Redesigning a minibinder against Sphingobium cytochrome c

The starting design is a helical minibinder of 70 residues that lays its third and fourth helices against a largely helical face of cytochrome c from Sphingobium.

The target sequence: MKNIALVAICLPLILTACQKHSAHAGGTEVRSGVLHEAMKDVVAPQAQILWDVSNRGMNDEGAPDGSRLTDEDWAKIIAAGASLEAKATELAETKKIVVARPGETIQDQENPGASTPQQVQAFIDKDPESFSAMAQALAQSGKEFSEAAKQRDAVKLAALSGALDQVCEDCHLRYWYPQQATPQ

The starting binder sequence: GLEDVLKDPEYYERYQEMLDRLEERGKPDLEESLYDFLVRRFPNADELSEDEIDDILRRAEWRFVYLFFE

Predicted complex (target, then binder):
């Protein structure tokens, strides 16, 4: 009598395949949905690199001067721009943005004129297409930083630094600081 | 330069308020970045209008106070 049935039971490779399906679905959903973590862990630090290095490429008279940037500086801009583009694209393509995990807080949530996580969530949920468009503008900014750095274009770098300020401000005014959106 | 802009008491107070907010938020390490930003925007401050100075200071507030959160 052959024990081939026991060998066929060792085909819980099906269970392995099921585990792979579960792991892929679960891991992707958790990572792609949390806006606060994306801002804190990727967007803010990469933007800071882009701003600090771009500022070093300006001379003491406030004009762009690419000779002030080393090869390492250009490489940092390329990498930071690519990281910003990738994260912002992920946010733009996320169907349901989750602003914060249960129990997480965001900066200024207790200050008058700033939004709580629940208020940010409600603003995004009312018009997810506008949020996606703003995330795409951020992704485009990151892409353009990388492209300018590959060309060692310090003039474009300075312009992109200012444009990044505007992209970040517009989104934060709309969702986090709605009372600041009507300055005097 | 920046020192000329800061001779105006209103602009001096705005700059000091930004520094105070950075300290309150636990981000005193951004004070150098704020200073470096402003220094490079005011090389010829006498040639800038009040609107241009205000725009630069408002952008600094957004970049360093409102946008760097955790």
């Amino acid at each position: 009598m052959k024990n081939i049935a026991l060998v066929a039971i060792c085909l819980p490779l099906i269970l392995t395949a099921c585990q792979k399906h579960s792991a892929h679905a679960g891991g992707t959903e958790v990572r792609s949905g949390v806006l606060h973590e994306a801002m804190k862990d990727v967007v803010a630090p990469q933007a800071q690199i882009l701003w600090d290095v771009s500022n070093r490429g300006m001379n003491d008279e406030g004009a762009p001067d690419g000779s002030r940037l080393t090869d390492e500086d250009w490489a940092k801009i390329i990498a930071a721009g690519a990281s910003l583009e990738a994260k912002a694209t992920e946010l733009a393509e996320t169907k349901k943005i989750v602003v914060a995990r249960p129990g997480e807080t965001i900066q200024d949530q207790e200050n008058p004129g700033a939004s709580t996580p629940q208020q940010v969530q409600a603003f995004i949920d009312k018009d997810p297409e506008s949020f996606s468009a703003m995330a795409q503008a951020l992704a485009q900014s990151g892409k353009e930083f990388s492209e300018a750095a590959k060309q060692r274009d310090a003039v474009k770098l300075a312009a992109l630094s200012g444009a990044l300020d505007q992209v970040c401000e517009d989104c934060h005014l709309r969702y986090w600081y709605p009372q600041q959106a009507t300055p005097q | 330069g920046l020192e000329d802009v800061l001779k105006d008491p209103e602009y001096y107070e705005r700059y000091q308020e930004m520094l105070d907010r950075l300290e309150e938020r636990g981000k005193p390490d951004l004070e150098e970045s704020l200073y470096d930003f402003l220094v490079r925007r005011f090389p010829n401050a006498d040639e800038l209008s009040e609107d241009e100075i205000d725009d630069i200071l408002r952008r600094a507030e957004w970049r360093f106070v409102y946008l760097f959160f955790e």

On helix 4, the binder's Arg58 forms a salt bridge with the target's Glu169, while Arg59 and Arg63 pair with the target's Asp165. Binder residues Trp62, Tyr66, Leu67 and Phe68 cover a surface that includes the target's Trp51, Cys168, His172 and Tyr177. Helix 3 runs past the target's Asn55 and the loop that follows it.

Nothing here is measured in a lab: every structure and outcome is a computed prediction. Each round mutates the best design so far, the incumbent, and is compared with it.

Round 1 tries Arg63Lys/Leu67Asp/Phe68Glu, and there is reason to expect that it makes binding far weaker. In the incumbent, Arg63 touches the target's Trp51, Ser161 and Asp165, Leu67 lies against its Cys168 and His172, and Phe68 against its Gln48 and Trp51. The variant has no reliable placement. Burying carboxylates where hydrophobic groups sat is costly, a plausible cause, though the mutations cannot be judged separately.

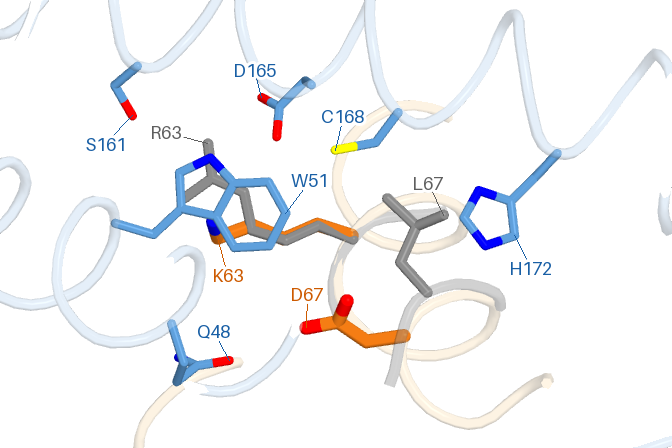
Arg63Lys and Leu67Asp overlaid on the earlier pose near target Trp51, Asp165 and His172, with old side chains gray, new ones orange and target residues blue. Dashes in these pictures mark polar contacts in a single prediction; the text goes by what most predictions agree on, which may be fewer bonds.

In round 2's Asp54Ala/Phe68Leu variant, the predicted interaction is greatly weakened. The binder's Asp54 has no lasting target contact, whereas Phe68 rests on the target's Gln48 and Trp51. With no dependable model of the new complex, we cannot tell whether the smaller leucine or some indirect effect of losing Asp54 is responsible.

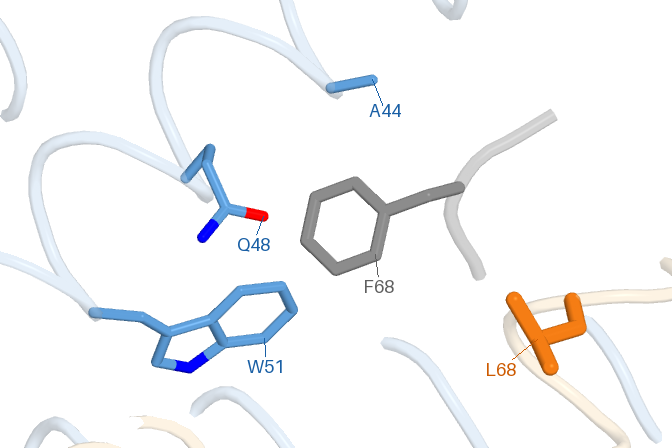
Phe68Leu overlaid on the earlier pose beside target Ala44, Gln48 and Trp51.

With Arg59His/Trp62Met/Leu67Tyr in round 3, the binder likely ranks far below the incumbent. Histidine is a short, mostly neutral substitute for the arginine that pairs with the target's Asp165. Methionine lacks the broad ring that covers the target's Glu169, His172, Leu173 and Tyr177, and tyrosine adds bulk at 67. Any of these could explain why no convincing complex emerges.

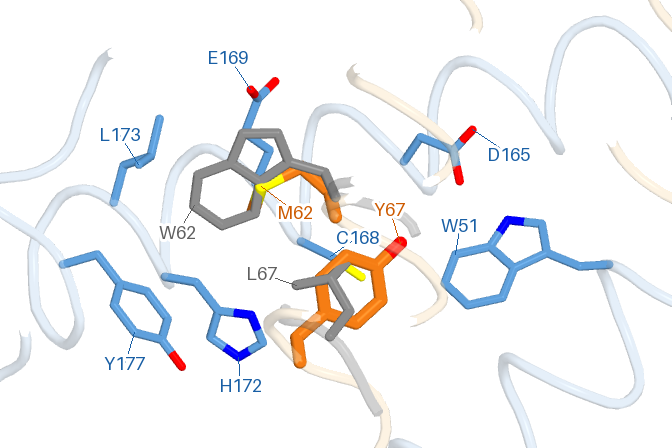
Trp62Met and Leu67Tyr near target Glu169, His172, Leu173 and Tyr177.

Round 4 brings Arg58Gln/Arg59Glu/Arg63Ala: predicted binding deteriorates sharply. These mutations remove the arginines facing the target's Asp165 and Glu169 and put a negative charge in their midst. The binder's position becomes uncertain, which suggests that this acidic patch needs a positive partner.

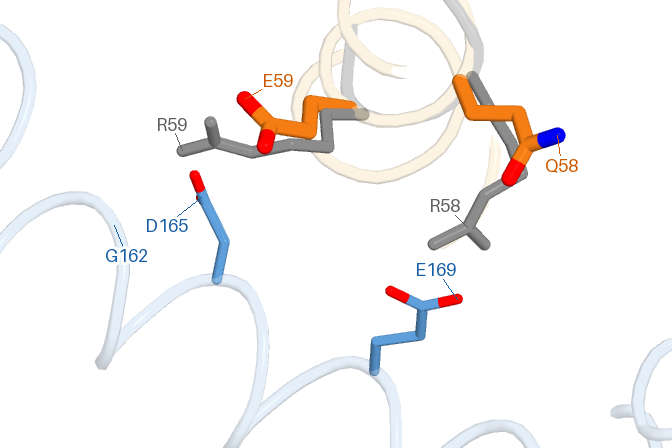
Arg58Gln and Arg59Glu overlaid on the earlier pose opposite target Asp165 and Glu169.

In round 5, there is reason to expect that Glu13Arg/Pro43Ala/Glu70Val makes binding stronger. Binder position 13 stays off the interface, and Ala43 touches the target's Glu61 as proline did. The terminal residue changes most: Glu70 lay against the target's Lys40, while Val70 nestles against its His172 and Trp176 and makes a backbone hydrogen bond to its His36. That new packing may outweigh the loss of Arg63's hydrogen bond to the target's Ser161, but valine is not tested alone. All three mutations are carried forward.

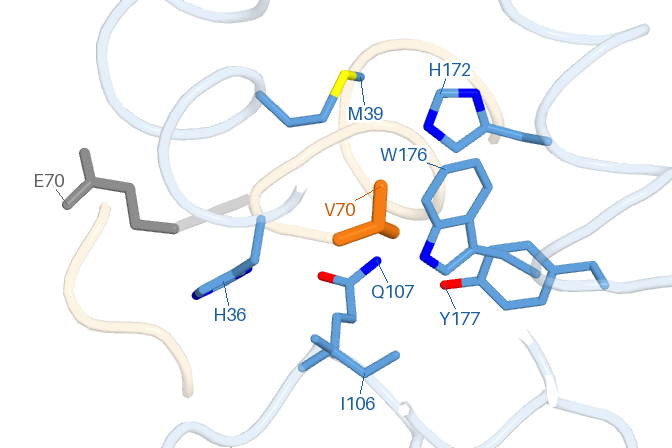
Glu70Val near target His36, His172 and Trp176, with the old binder laid onto the new pose.

In the Pro28Glu/Tyr66Leu variant of round 6, the modelled interaction is preserved. Binder position 28 makes no steady contact either way. Leu66 keeps tyrosine's backbone hydrogen bond to the target's Gln107 and its packing on Tyr177, but gives up the target's Gln180 and a backbone bond to Tyr177. In this arrangement the ring seems dispensable. The incumbent stays.

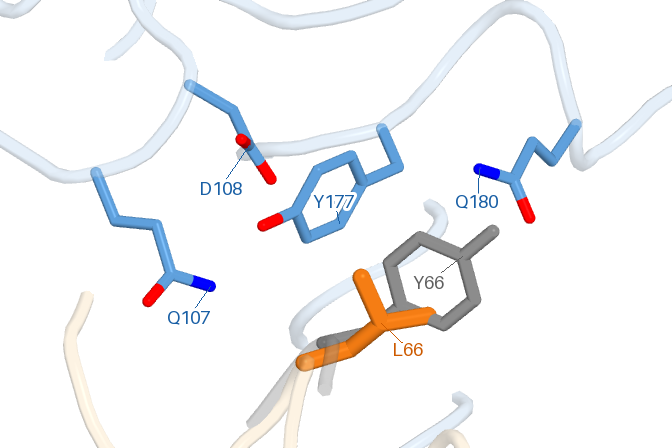
Tyr66Leu beside target Gln107, Tyr177 and Gln180.

With Phe69Gln in round 7, the binder likely ranks alongside the incumbent. Phe69 leans on the target's Lys40, whereas glutamine lies against its Gln107. The binder's Val70 trades the target's His172 and Trp176 for Lys40, and Arg63 regains its bond to the target's Ser161. The tail appears to have several comparable resting places, and the mutation is not kept.

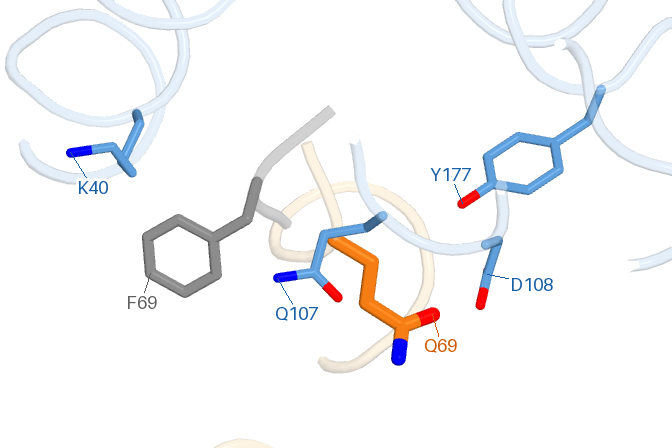
Phe69Gln near target Lys40 and Gln107.

Round 8 tests Arg21His/Ala43Ser: predicted binding holds steady. The binder's Arg21 forms a salt bridge with the target's Asp108, while histidine only grazes its Gln107. Ser43 exchanges alanine's packing on the target's Glu61 for a hydrogen bond to the backbone of its Asp60. Either the changes cancel or neither matters much, and the incumbent is unchanged.

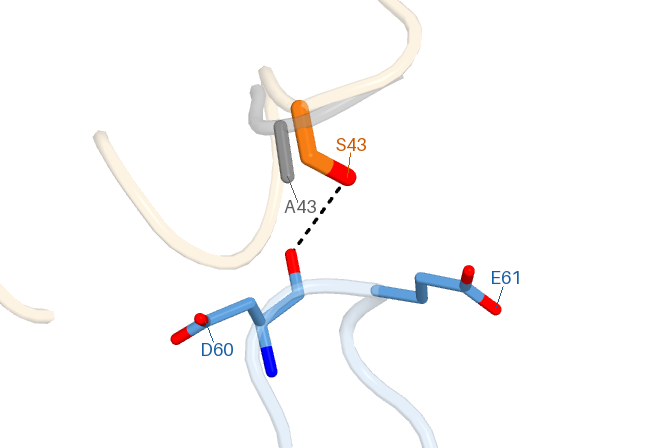
Ala43Ser beside target Asp60 and Glu61.

For round 9, there is reason to expect that Phe64Gln makes binding stronger. The binder's Phe64 only brushes the target's Gln48, and glutamine has no steady contact at all, so the effect is probably indirect. Indeed, the helix 4 contacts rearrange. The binder's Tyr66 leaves the target's Tyr177 for Cys168, which Leu67 vacates, while Val65 takes up Tyr177. Trp62 loses its packing on the target's Glu169 and reaches its Gln180. Removing a bulky, little-used ring may let the helix seat better. Gln64 joins the incumbent.

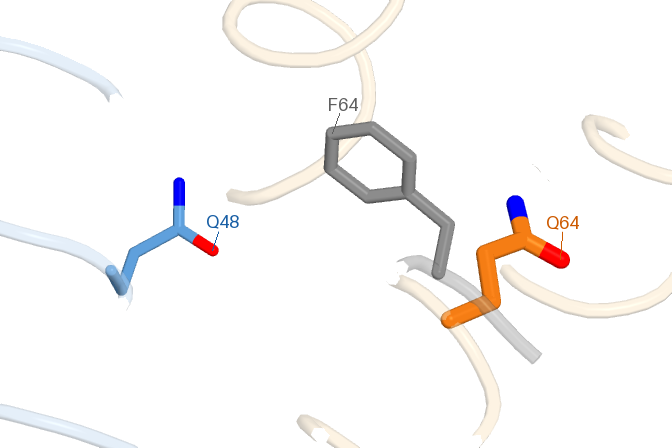
Phe64Gln near target Gln48.

In round 10's Arg25Gln/Phe37Tyr/Arg63Lys variant, the predicted interaction is weakened, and the binder sits differently. Gln25 loses arginine's hydrogen bond to the target's Gln107. Position 37, formerly just skimming the target's Asn55, now meets its Asp165 and hydrogen bonds to its Glu169. Lys63 also turns to Glu169, abandoning the target's Trp51 and Asp165. New contacts need not add up to a better interface when established ones are lost.

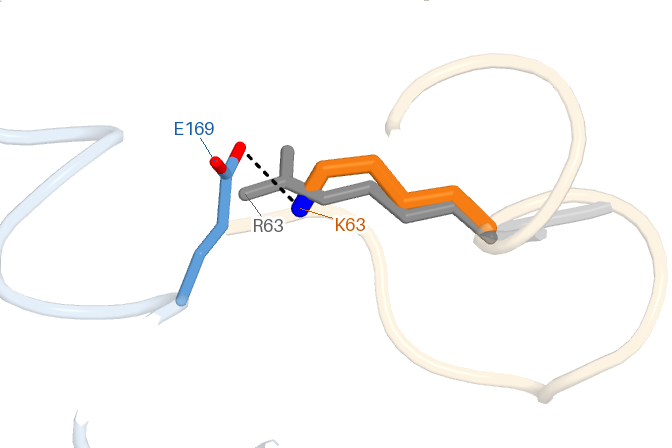
Arg63Lys beside target Glu169, with the old binder laid onto the new pose.

With Leu48Met/Tyr66Leu in round 11, the binder likely ranks below the incumbent. Binder position 48 stays clear of the target. Tyr66 now sits among the target's Trp51, Cys168, Glu169 and His172 and hydrogen bonds to the Glu169 backbone. Leucine keeps the other neighbours but loses Glu169. The binder's Trp62 shifts from the target's Gln180 to Glu169, and Arg63 bonds to the target's Ser161, apparently without making up the difference.

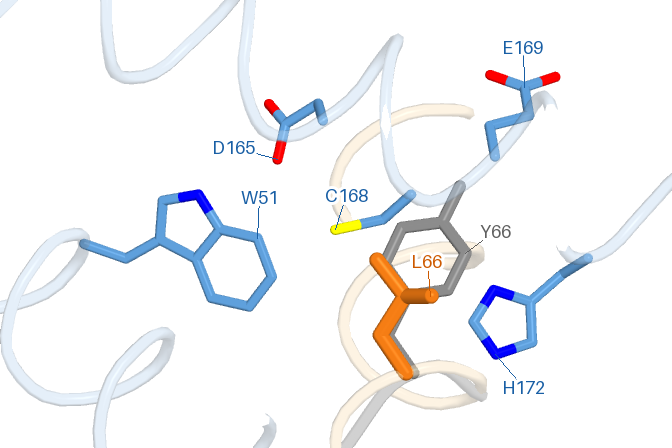
Tyr66Leu among target Trp51, Cys168, Glu169 and His172.

Round 12 takes Tyr66Leu alone: predicted binding deteriorates. Again leucine loses the packing and hydrogen bond at the target's Glu169, and Trp62 moves in, while the binder's Phe69 also slips off the target's Gln107. So the methionine is not needed to explain the previous result. Compare round 6, where leucine was tolerated: the ring and hydroxyl seem to matter only once Tyr66 has moved into this pocket.

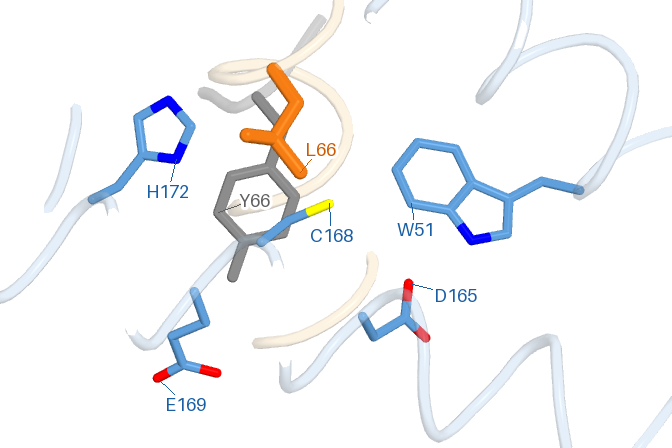
Tyr66Leu on its own, near target Trp51, Glu169 and His172.

In round 13, there is reason to expect that Leu30Asn/Phe37Tyr/Phe69Tyr makes binding much weaker. The incumbent's Leu30 rests on the target's Gln48, Phe37 is at the edge of its Asn55, and Phe69 lies on its Gln107. Each replacement is more polar and may be harder to bury, but the variant finds no trustworthy pose from which to identify the cause.

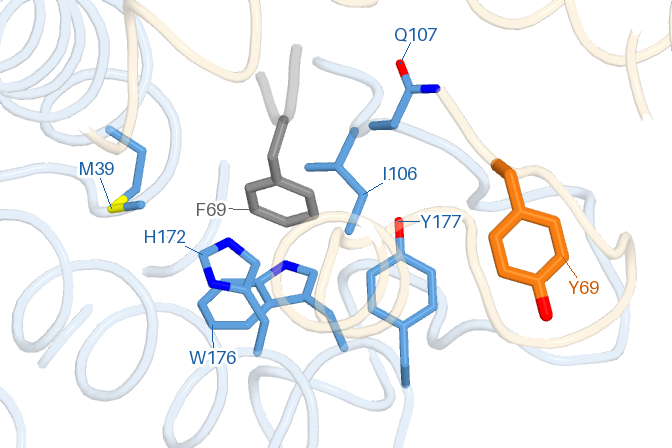
Phe69Tyr overlaid on the earlier pose near target Ile106, Gln107 and Trp176.

In the Phe69Arg variant of round 14, the modelled interaction is severely weakened. A long cation replaces the ring lying on the target's Gln107, and the complex is no longer predicted with confidence. Neutral glutamine was tolerated in round 7, though in an earlier background, so the trouble may be arginine's charge or reach more than the missing ring.

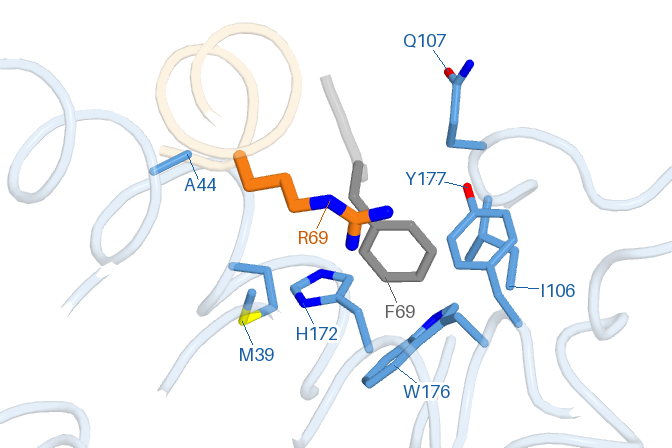
Phe69Arg overlaid on the earlier pose near target Met39, Gln107 and Trp176.

With Arg63Leu in round 15, the binder likely ranks far below the incumbent. Arginine both lies against the target's Trp51 and forms a salt bridge with its Asp165. Leucine could offer packing but no charge, and no reliable pose remains. This single mutation is the clearest evidence for Arg63. Lysine also appears only in poorer variants, always with other changes, so whether charge alone would suffice remains open.

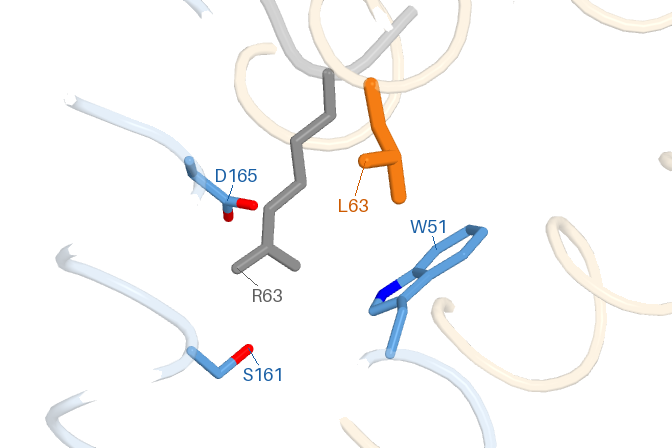
Arg63Leu beside target Trp51, Ser161 and Asp165.

Round 16 introduces Phe42Leu/Ala43Pro/Asp55Glu: predicted binding falls steeply, with no clear placement on the target. Of these binder residues only Ala43 has a steady contact, with the target's Glu61, and proline made the same contact in the starting design. The contacts do not explain this result, though a disturbance within the binder is possible.

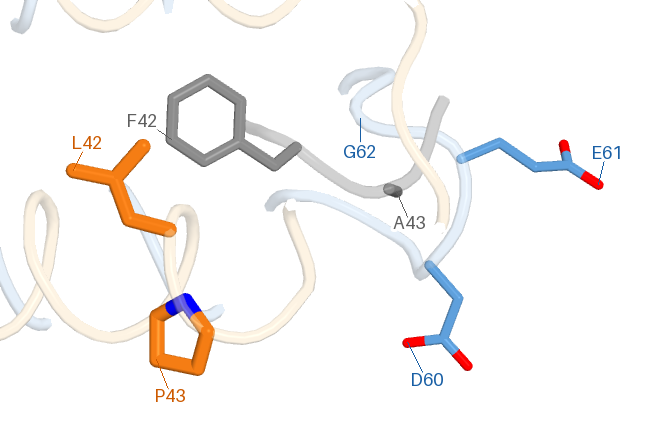
Ala43Pro and Phe42Leu overlaid on the earlier pose near target Asp60, Glu61 and Gly62.

For round 17, there is reason to expect that Asn44Arg/Phe68Leu makes binding stronger. Asn44, in the binder's loop after helix 3, hydrogen bonds to the backbone of the target's Glu61, whereas arginine forms a salt bridge with its side chain. Position 68 only grazes the target's Gln107 before and after, and Phe69 gains packing on the target's Asp108 and Asn111. The binder's Arg40, Trp62 and Val70 lose their links to the target's Asp60, Gln180 and His36, respectively.

The new charge pair is an attractive explanation, although it is not isolated. Leu68 may be acceptable here, despite round 2, because this position no longer packs on the target's Trp51, or because Asp54Ala was the problem then. Both mutations are kept.

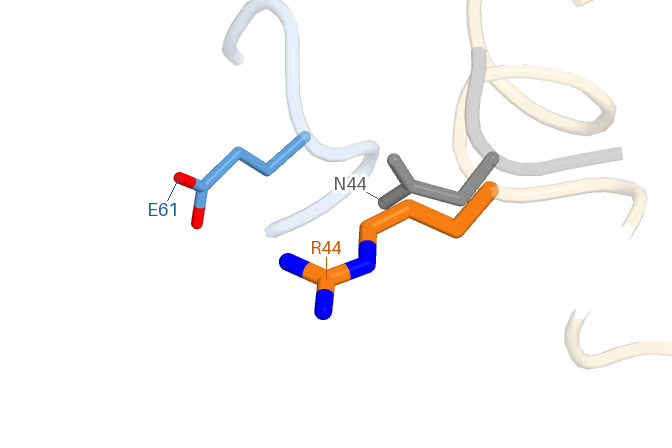
Asn44Arg beside target Glu61.

In round 18's Arg25Glu/Ser33Gln/Asp36Glu variant, the predicted interaction is greatly weakened, and the pose becomes uncertain. Arg25 hydrogen bonds to the target's Gln107 and pairs with its Glu110, which glutamate would be expected to repel. Ser33 bonds to the target's Asp52, and Asp36 has a backbone hydrogen bond to its Asn55, so longer side chains may also crowd this close approach.

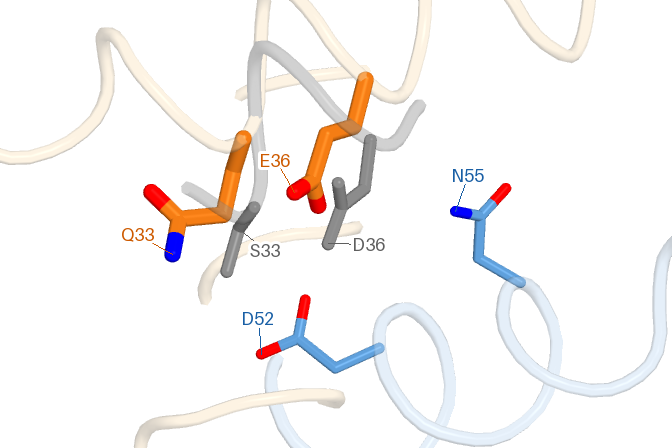
Ser33Gln and Asp36Glu overlaid on the earlier pose near target Asp52 and Asn55.

The best design overall is the one from round 17, carrying Glu13Arg/Pro43Ala/Asn44Arg/Phe64Gln/Phe68Leu/Glu70Val. It has a confidently modelled interface and is predicted to bind far better than the start.

The final binder sequence: GLEDVLKDPEYYRRYQEMLDRLEERGKPDLEESLYDFLVRRFARADELSEDEIDDILRRAEWRQVYLLFV

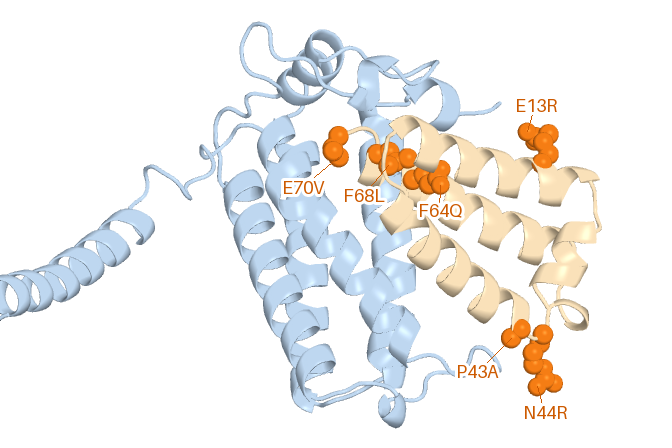
The whole final complex, with the target pale blue, the binder pale orange and side chains that differ from the start as orange spheres.

For this target, the predictions favor positive charge opposite its acidic patches. The strongest case is binder Arg63, against the target's Trp51 and Asp165. Support from combined mutations extends to Arg58, Arg59, Arg44 and Arg25, facing the target's Glu169, Asp165, Glu61 and Glu110, respectively.

They also favor a hydrophobic centre: binder Tyr66 in the pocket formed by the target's Trp51, Cys168, Glu169 and His172 and, less directly tested, Trp62 over the target's Leu173 and Tyr177 and Leu67 beside its Trp51. Glutamine is preferred to phenylalanine at binder position 64, and the best tail is uncharged in its side chains, with Phe69 near the target's Gln107 and Val70 on its Met39 and Lys40. The predictions argue against leucine at 63, arginine at 69 and leucine at 66 once the pocket is occupied. More tentatively, they discourage acidic residues in the hydrophobic centre or opposite the target's own carboxylates.